# Reading a minibinder's interface with an Aerococcus rhodanese

The target is a rhodanese from Aerococcus, possibly one domain of the full protein: MNQVTIEEFYDIVKADGSVNILDVRPRELYEEGHVPGAVHFPLSEIEDHLDDLDKDQVYYVICHDGKGSKKGTEILDKNGFNAINVEKGVPDYPGELEK

The starting design is a 94-residue minibinder: DEKEILREVGSALDLADIYYGPDLDNEYKKIRKAKKNISVKELKELVIDFKELSKDAKKAKKEGRAPNMPDSVLERLKQAIIDLEELVKKVENQ

A model of the two together, with the target as the first chain:
């Protein structure tokens, strides 16, 4: 499983503002605040929305504490997508969040 | 419709996954399976599983194993059971 620490992720986002980010948390938590530019991709709905993703792109998968994003990354990997798990989660993200 | 009901059931599971300590992988797998092939047998198994999940989550909160779980999560699990039971009836009548 490809993964990065939350600190490595922050550095990547700062360096490239067009990074693809999937937030697999429940809608309620996503709406309270998420990493800028993150797309809401709830864990329970990932397989419903695979057609929205591009197999030529790399997707960073983030959740609340790293548990859900690991599961989401595994689903994307099994379906042939380039996914990277973000260890820890949004509460540990050192940057500002958006709504 | 049937897929929207299963989407809302999945949303309840997403919330439970945040606050509930035990692994919910089996429940997630069953919801994904039900979305692909809606059948009375699979839906009835989901009802049983969600009833067990709801009962254990309520017990876990009462016993301090999930102290930060909002009551609204427990209510969403109860509503998911209701929605699944209605879906079973609908599919049985098809």
């Amino acid at each position: 499983m490809n993964q990065v620490t939350i600190e490595e992720f922050y550095d990547i986002v700062k360096a490239d503002g067009s990074v693809n980010i999937l937030d697999v948390r429940p809608r309620e938590l996503y709406e309270e605040g998420h990493v800028p530019g993150a797309v809401h991709f709830p864990l329970s709905e990932i397989e419903d929305h695979l057609d929205d993703l591009d197999k030529d792109q790399v997707y960073y998968v983030i959740c609340h504490d790293g548990k859900g994003s690991k599961k989401g990354t595994e689903i994307l990997d099994k379906n042939g997508f380039n996914a990277i798990n973000v260890e820890k989660g949004v509460p540990d993200y050192p940057g500002e969040l958006e709504k | 419709d049937e897929k929207e009901i299963l989407r809302e059931v999945g949303s309840a599971l997403d919330l439970a996954d945040i606050y509930y300590g035990p692994d919910l992988d089996n429940e997630y797998k069953k919801i994904r399976k039900a979305k692909k092939n809606i059948s009375v047998k699979e839906l009835k198994e989901l009802v049983i599983d969600f009833k067990e999940l709801s009962k254990d989550a309520k017990k876990a909160k009462k016993e301090g194993r999930a102290p930060n779980m909002p009551d609204s999560v427990l209510e969403r699990l109860k509503q998911a059971i209701i929605d699944l039971e209605e879906l079973v009836k609908k599919v049985e009548n098809q």

The site centers on the target's loop residues P26, P42, L43, S44, E45, H64 and D65. Helices supply L29, the acidic E28, E47 and D48, and K67, G68 and K71. Binder helix 1 runs past target E45, S44 and P26, helix 2 lies against L43, S44, E47 and D48, and helix 4 reaches E28.

All the complexes here are models, and every binding outcome is a prediction drawn from them, with nothing measured. Each mutant is compared with the parent, the best design up to that point. Swaps always refer to binder residues.

## 1. I18V+L24I

The I18V+L24I variant is predicted to gain affinity. On helix 1, valine covers the same target residues as isoleucine, P26, L29 and H64, so a smaller branched hydrocarbon appears sufficient for this patch. In the loop, L24 only grazes target K71, and I24 makes no lasting contact. Binder D23 also loses its salt bridge to K71. These contacts don't explain the gain, but both swaps go into the parent.

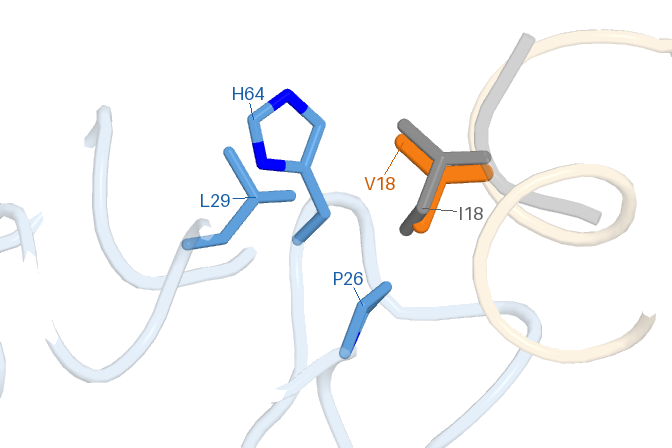
I18V beside target P26, L29 and H64, with the old side chain in gray, the new one in orange and the target's residues in blue. Only one of the repeated predictions is pictured each time, with dashes for its possible hydrogen bonds; a bond that most other predictions lack is treated as absent in the text.

## 2. D14F+K35L

Per the model, D14F+K35L probably impairs recognition of the target severely. In the parent, D14 on helix 1 rests against target P26 and S44 and hydrogen-bonds to both the backbone and side chain of S44. K35 on helix 2 bonds to the S44 backbone and pairs with target D48. The mutant cannot be placed with confidence, so there are no new contacts to read. Neither hydrophobic side chain could supply those polar bonds, which is a plausible cause.

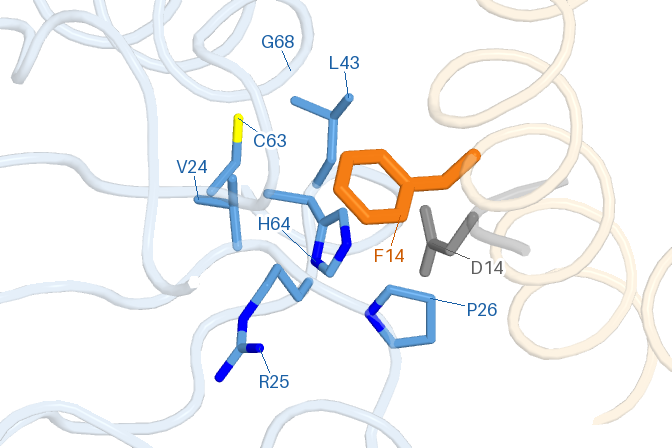
D14F with nearby target residues, including P26, L43 and H64.

## 3. V18T+D25R+R32N

The computed verdict on V18T+D25R+R32N is sharply reduced binding. Threonine puts a hydroxyl where valine had a methyl, keeping target P26 and H64 but letting go of L29. On helix 2, D25R replaces a salt bridge to target K71 with a like charge that only skims K71 and E74. N32 gives up the arginine's salt bridge to target E47 and just brushes that residue and S44. Greasy and electrostatic contacts suffer together, so the blame can't be divided.

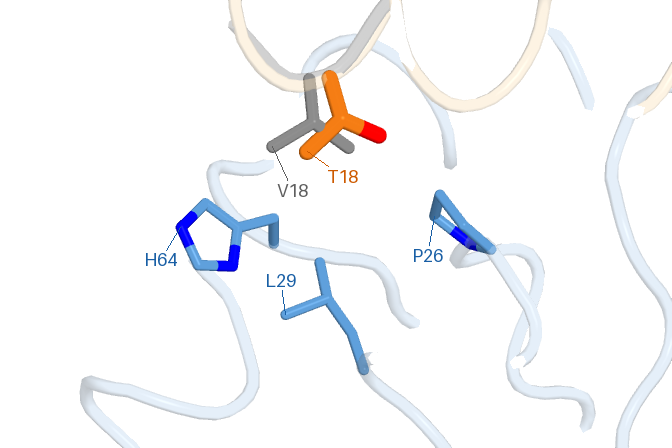
V18T against target P26, L29 and H64.

## 4. P22G+R32N

P22G+R32N is predicted to be favorable for binding. N32 stays against target E47, though without the salt bridge that arginine made. Loop position 22 has no stable contact with the target as either proline or glycine. Glycine may let the loop relax, but the contacts offer no explanation for the improvement. Since R32N is tolerated here, the other two swaps become the likelier culprits in mutant 3. P22G and R32N are both carried forward.

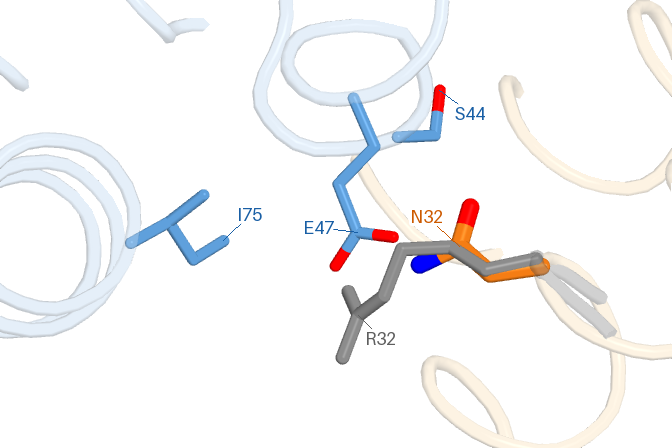
R32N near target S44, E47 and I75.

## 5. R7Y+D25Y+R76F

The R7Y+D25Y+R76F variant loses much of its predicted affinity. On helix 1, Y7 lies against target E45 as arginine did, and adds packing and a hydrogen bond with D48. Y25 touches target K71 but cannot form the aspartate's salt bridge. On helix 4, F76 drops out of the interface, ending the salt bridge to target E28. My reading is that the new tyrosine contacts don't repay the loss of charge pairing.

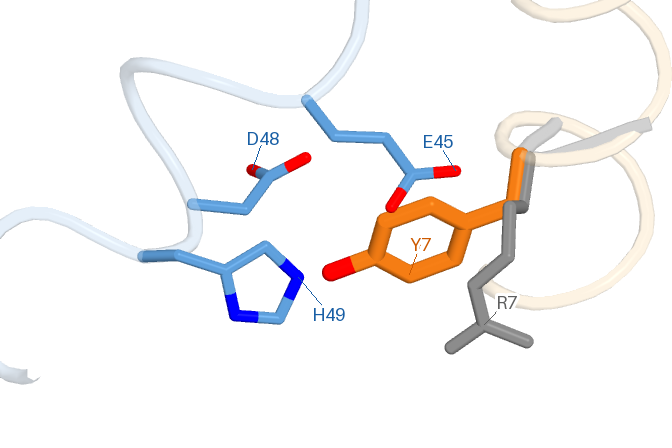
R7Y alongside target E45, D48 and H49.

## 6. R7L+K35F

According to the model, R7L+K35F probably does serious harm to recognition of the target. L7 still sits on target E45, but F35 hardly reaches S44, and the lysine's bonds to the S44 backbone and D48 are gone. Binder K3 picks up a salt bridge to D48 without rescuing the design. K35F makes the more obvious structural change, although both swaps remove positive charge from an acidic stretch of the target.

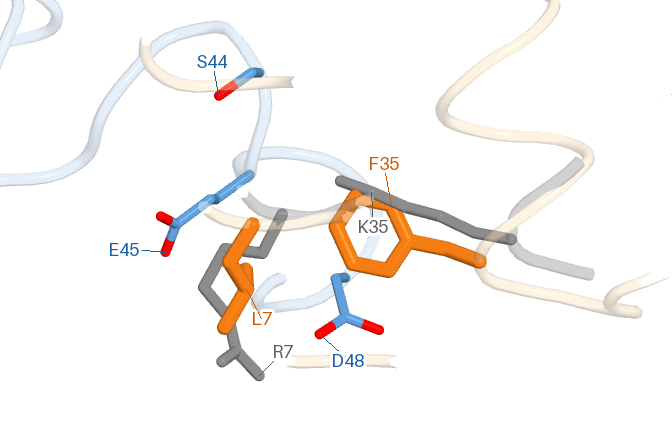
K35F and R7L with target S44, E45 and D48.

## 7. D14N+Y28F

For D14N+Y28F, the predicted verdict is greatly reduced binding. On helix 2, F28 covers target L43 and S44 just as tyrosine did. N14, however, holds only target P26 and loses the hydrogen bonds to S44. Binder G10 also loses its backbone hydrogen bond to S44, and binder L15 comes away from target E28.

Asparagine is nearly the same size as aspartate, but it trades an accepting oxygen for a donating NH2 and has no charge. That suggests the site needs the carboxylate itself, though a cost from losing the Y28 hydroxyl isn't excluded.

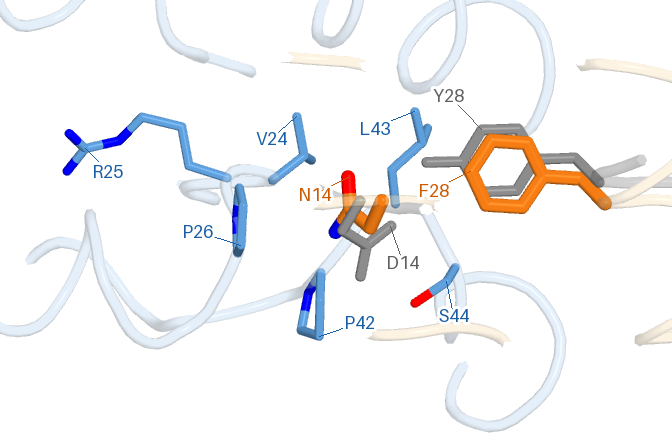
D14N and Y28F among target residues including P26, L43 and S44.

## 8. L15W+I31L+A34T

L15W+I31L+A34T is computed to be favorable for binding. On helix 1, leucine touched target P26 and E28. Tryptophan keeps both, extends to L29 and hydrogen-bonds to E28. An indole suits this spot, offering a broad face to proline and leucine and an NH to the neighboring carboxylate.

On helix 2, L31 makes a glancing contact with target S44 that isoleucine lacked, while position 34 stays out of the interface. Binder N32 also gains a hydrogen bond to target E47. W15 is the most plausible contributor, but it isn't tested alone. All three swaps join the parent.

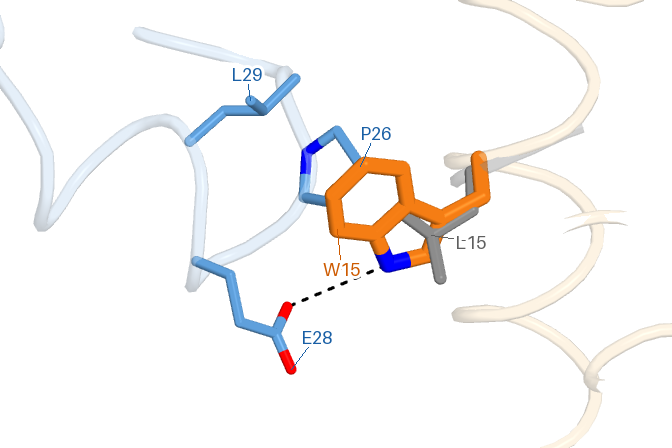
L15W against target P26, E28 and L29.

## 9. D14E+R76S

The D14E+R76S variant is expected to lose affinity heavily. E14 keeps the aspartate's packing and its hydrogen bonds to target S44, and also reaches P42. The extra methylene, though, brings its negative charge close to target E45. S76 loses the salt bridge to target E28, and the hydrogen bonds from binder G10 to S44 and binder N32 to E47 disappear. Charge repulsion, a disturbed fit and the missing arginine could each contribute.

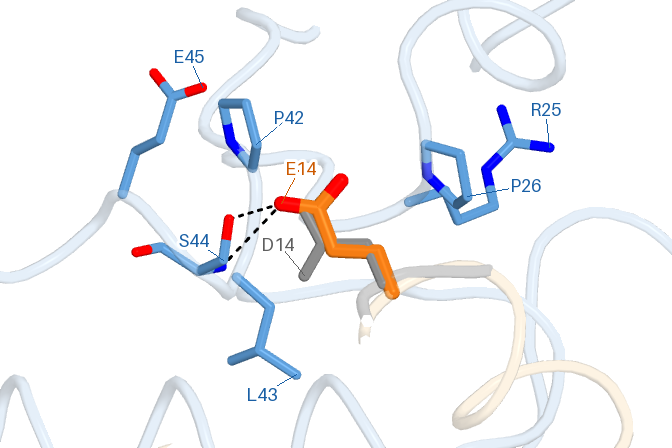
D14E with surrounding target residues, including P26, P42, S44 and E45.

## 10. G10R+D14T

Per the model, G10R+D14T probably impairs recognition of the target badly. The binder settles into a different pose. R10 only grazes target S44, where glycine made a backbone hydrogen bond. T14 lies against target L43 and S44, having left P26 and given up the aspartate's hydrogen bonds. Glycine presumably lets helix 1 approach S44 closely, so added bulk there and loss of the carboxylate could both displace the helix.

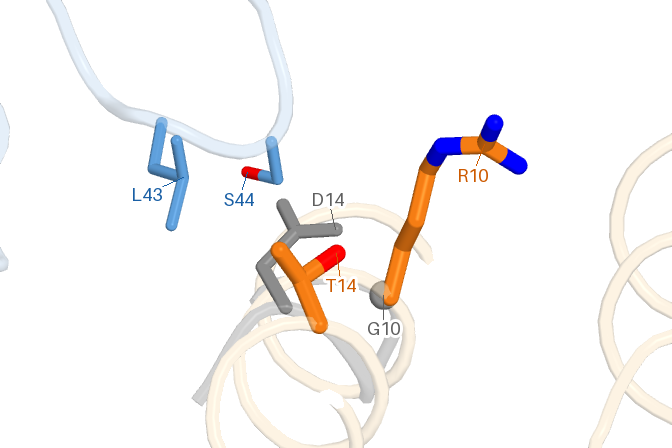
D14T and G10R beside target L43 and S44, with the old binder laid onto the new pose.

## 11. D14M+W15N

The modeled verdict on D14M+W15N is much weaker binding. Methionine spreads over target P26, P42, L43 and S44, more widely than aspartate, but makes none of its hydrogen bonds. N15 retains only target P26, giving up the tryptophan's contacts with E28 and L29. Binder G10 loses its bond to S44, and binder N32 leaves target E47. Broader packing at position 14 apparently cannot make up for these combined losses.

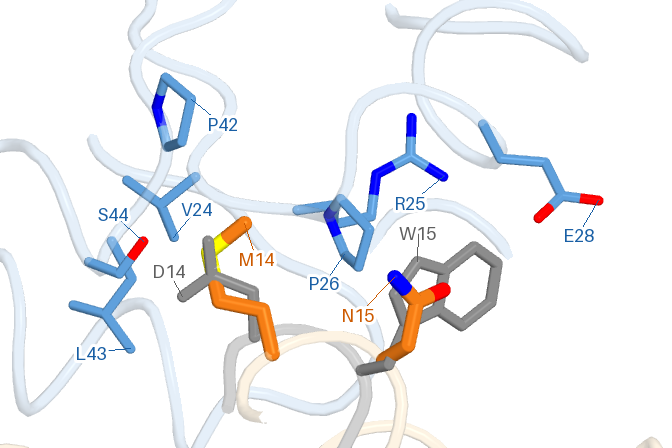
D14M and W15N with target residues including P26, E28, P42, L43 and S44.

## 12. I24R+K36R

I24R+K36R is predicted to be unfavorable for binding. In the parent, K36 on helix 2 forms a salt bridge with target E47, and arginine preserves it. Position 24 skims target K71 both before and after the swap. Binder Y28 gains contact with K71, while binder N32 loses its hydrogen bond to E47. That lost bond, or the new positive charge near K71, may account for the decline, but the evidence is thin.

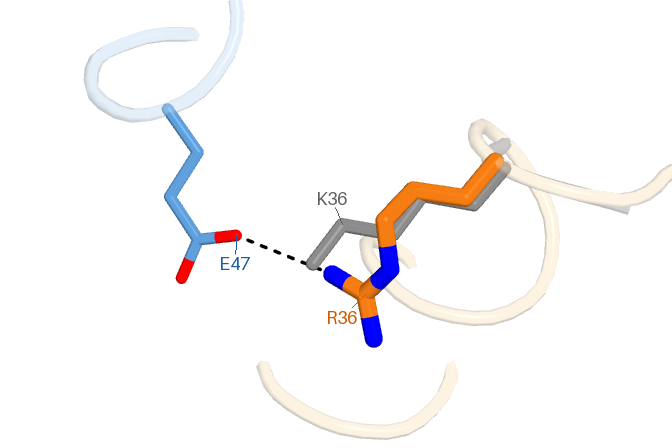
K36R next to target E47.

## 13. I24V+L31I

The I24V+L31I variant keeps roughly the same predicted affinity. V24 brushes target K71 as isoleucine did. I31 gives up the leucine's faint contact with target S44, and binder K35 adds packing against target D48. Both positions seem tolerant of small aliphatic changes, which also argues against I31L being the main source of the gain in mutant 8. The parent keeps I24 and L31.

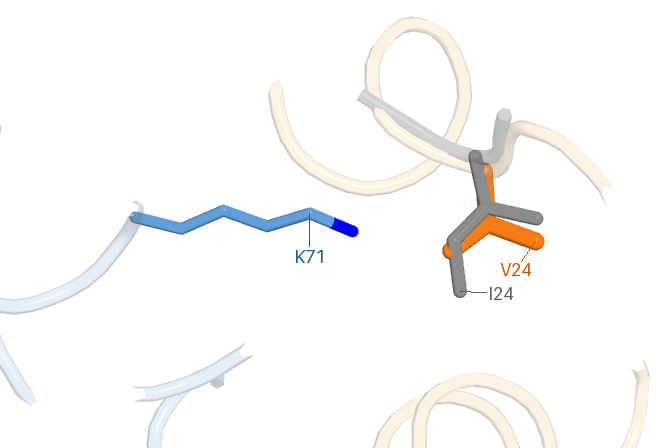
I24V near target K71.

## 14. G10E+Y28E

In the model, G10E+Y28E probably damages recognition of the target severely. No reliable placement emerges for the mutant. In the parent, G10 bonds to target S44 through its backbone and Y28 covers L43 and S44. The swaps add bulk at a close approach, remove an aromatic face and bring negative charge toward the target's acidic E45, E47 and D48. Any of these could be responsible.

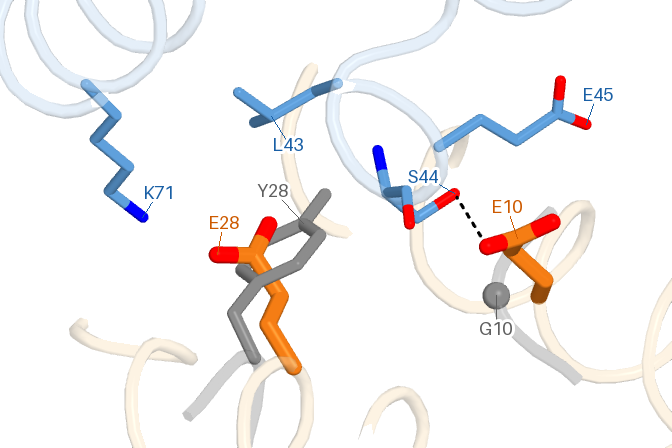
Y28E and G10E with target L43, S44, E45 and K71.

## 15. D17N+N32R

The predicted verdict on D17N+N32R is reduced binding. On helix 1, D17's salt bridge to target K71 becomes a neutral hydrogen bond. Restoring R32 replaces the asparagine's hydrogen bond to target E47 with a salt bridge, but binder K36 loses its own bridge to that glutamate. The arginine therefore seems to substitute for an existing charge pair, leaving little to offset the change at K71.

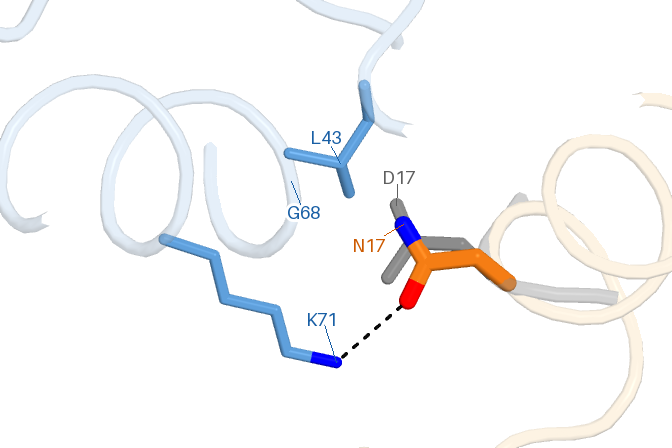
D17N beside target L43, G68 and K71.

## 16. Y28G+K35R

Y28G+K35R is computed to be strongly unfavorable for binding. R35 reproduces the lysine's hydrogen bond to the target S44 backbone and its salt bridge to D48. G28 loses all the tyrosine's packing on target L43 and S44, and binder K36 no longer pairs with target E47. The missing ring is the likelier cause, and glycine may also destabilize helix 2, though K35R isn't tested separately.

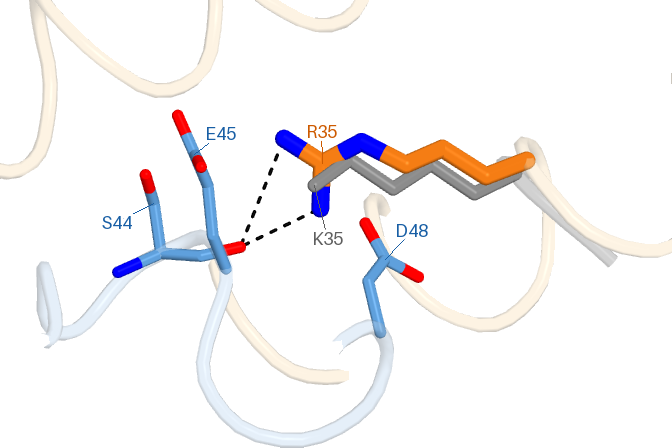
K35R with target S44, E45 and D48.

## 17. R7F+N32F

The R7F+N32F variant suffers a large predicted loss of affinity. In the parent, R7 lies along target E45, while N32 touches and hydrogen-bonds to E47. The model finds no convincing arrangement for the mutant, so the new contacts are unknown. Bulky rings with neither a charge nor a hydrogen-bond donor are probably poor partners for these glutamates.

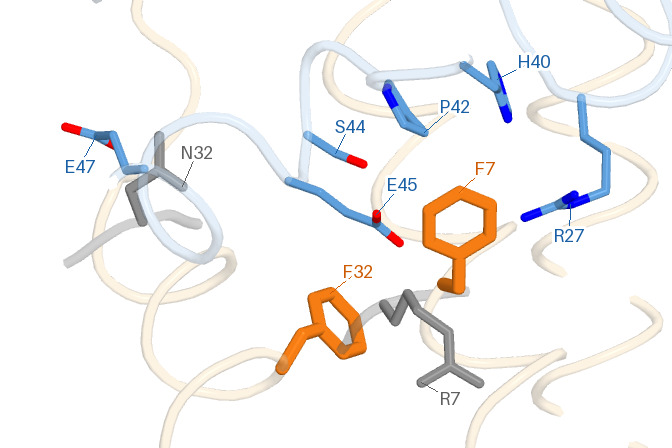
R7F and N32F among target residues including P42, S44, E45 and E47.

## The final design

The best design overall is mutant 8: DEKEILREVGSALDWADVYYGGDIDNEYKKLNKTKKNISVKELKELVIDFKELSKDAKKAKKEGRAPNMPDSVLERLKQAIIDLEELVKKVENQ

It carries L15W+I18V+P22G+L24I+I31L+R32N+A34T relative to the start. Its predicted binding is far better than the starting design's, and its interface is modeled with confidence.

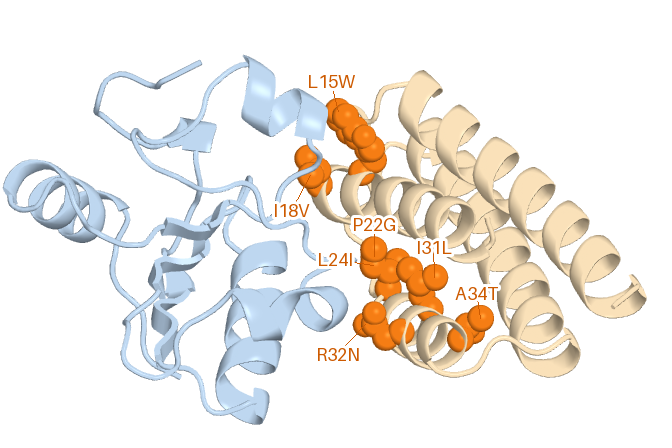
The whole final complex, with the target in pale blue, the binder in pale orange and the side chains that differ from the start as orange spheres.

## What this target wants

Because every mutant combines swaps, preferences at single positions are inferences. Most consistently, the predictions favor a polar anchor around target S44, made by binder D14, the backbone of G10 and K35, which also pairs with target D48. Every mutant that replaces D14 fares far worse, even with asparagine or glutamate. The same holds for those that enlarge G10 or make position 35 hydrophobic.

Beside that anchor, the predictions favor hydrophobic cover. Binder W15 and V18 share target P26 and L29, with the indole also bonding to E28, and the ring of binder Y28 covers target L43 and S44. Small polar residues at 15 or 18, and loss of the ring at 28, appear only in much poorer designs.

Around the rim, the predictions favor complementary charge and hydrogen bonding: binder D17 and D25 for target K71, R76 for E28, R7 beside E45, and K36 with the neutral N32 for E47. They argue against trading these polar side chains for hydrophobic ones, or putting like charges near target K71 or E45. Binder positions 24 and 31 make little contact and appear to accept conservative aliphatic swaps.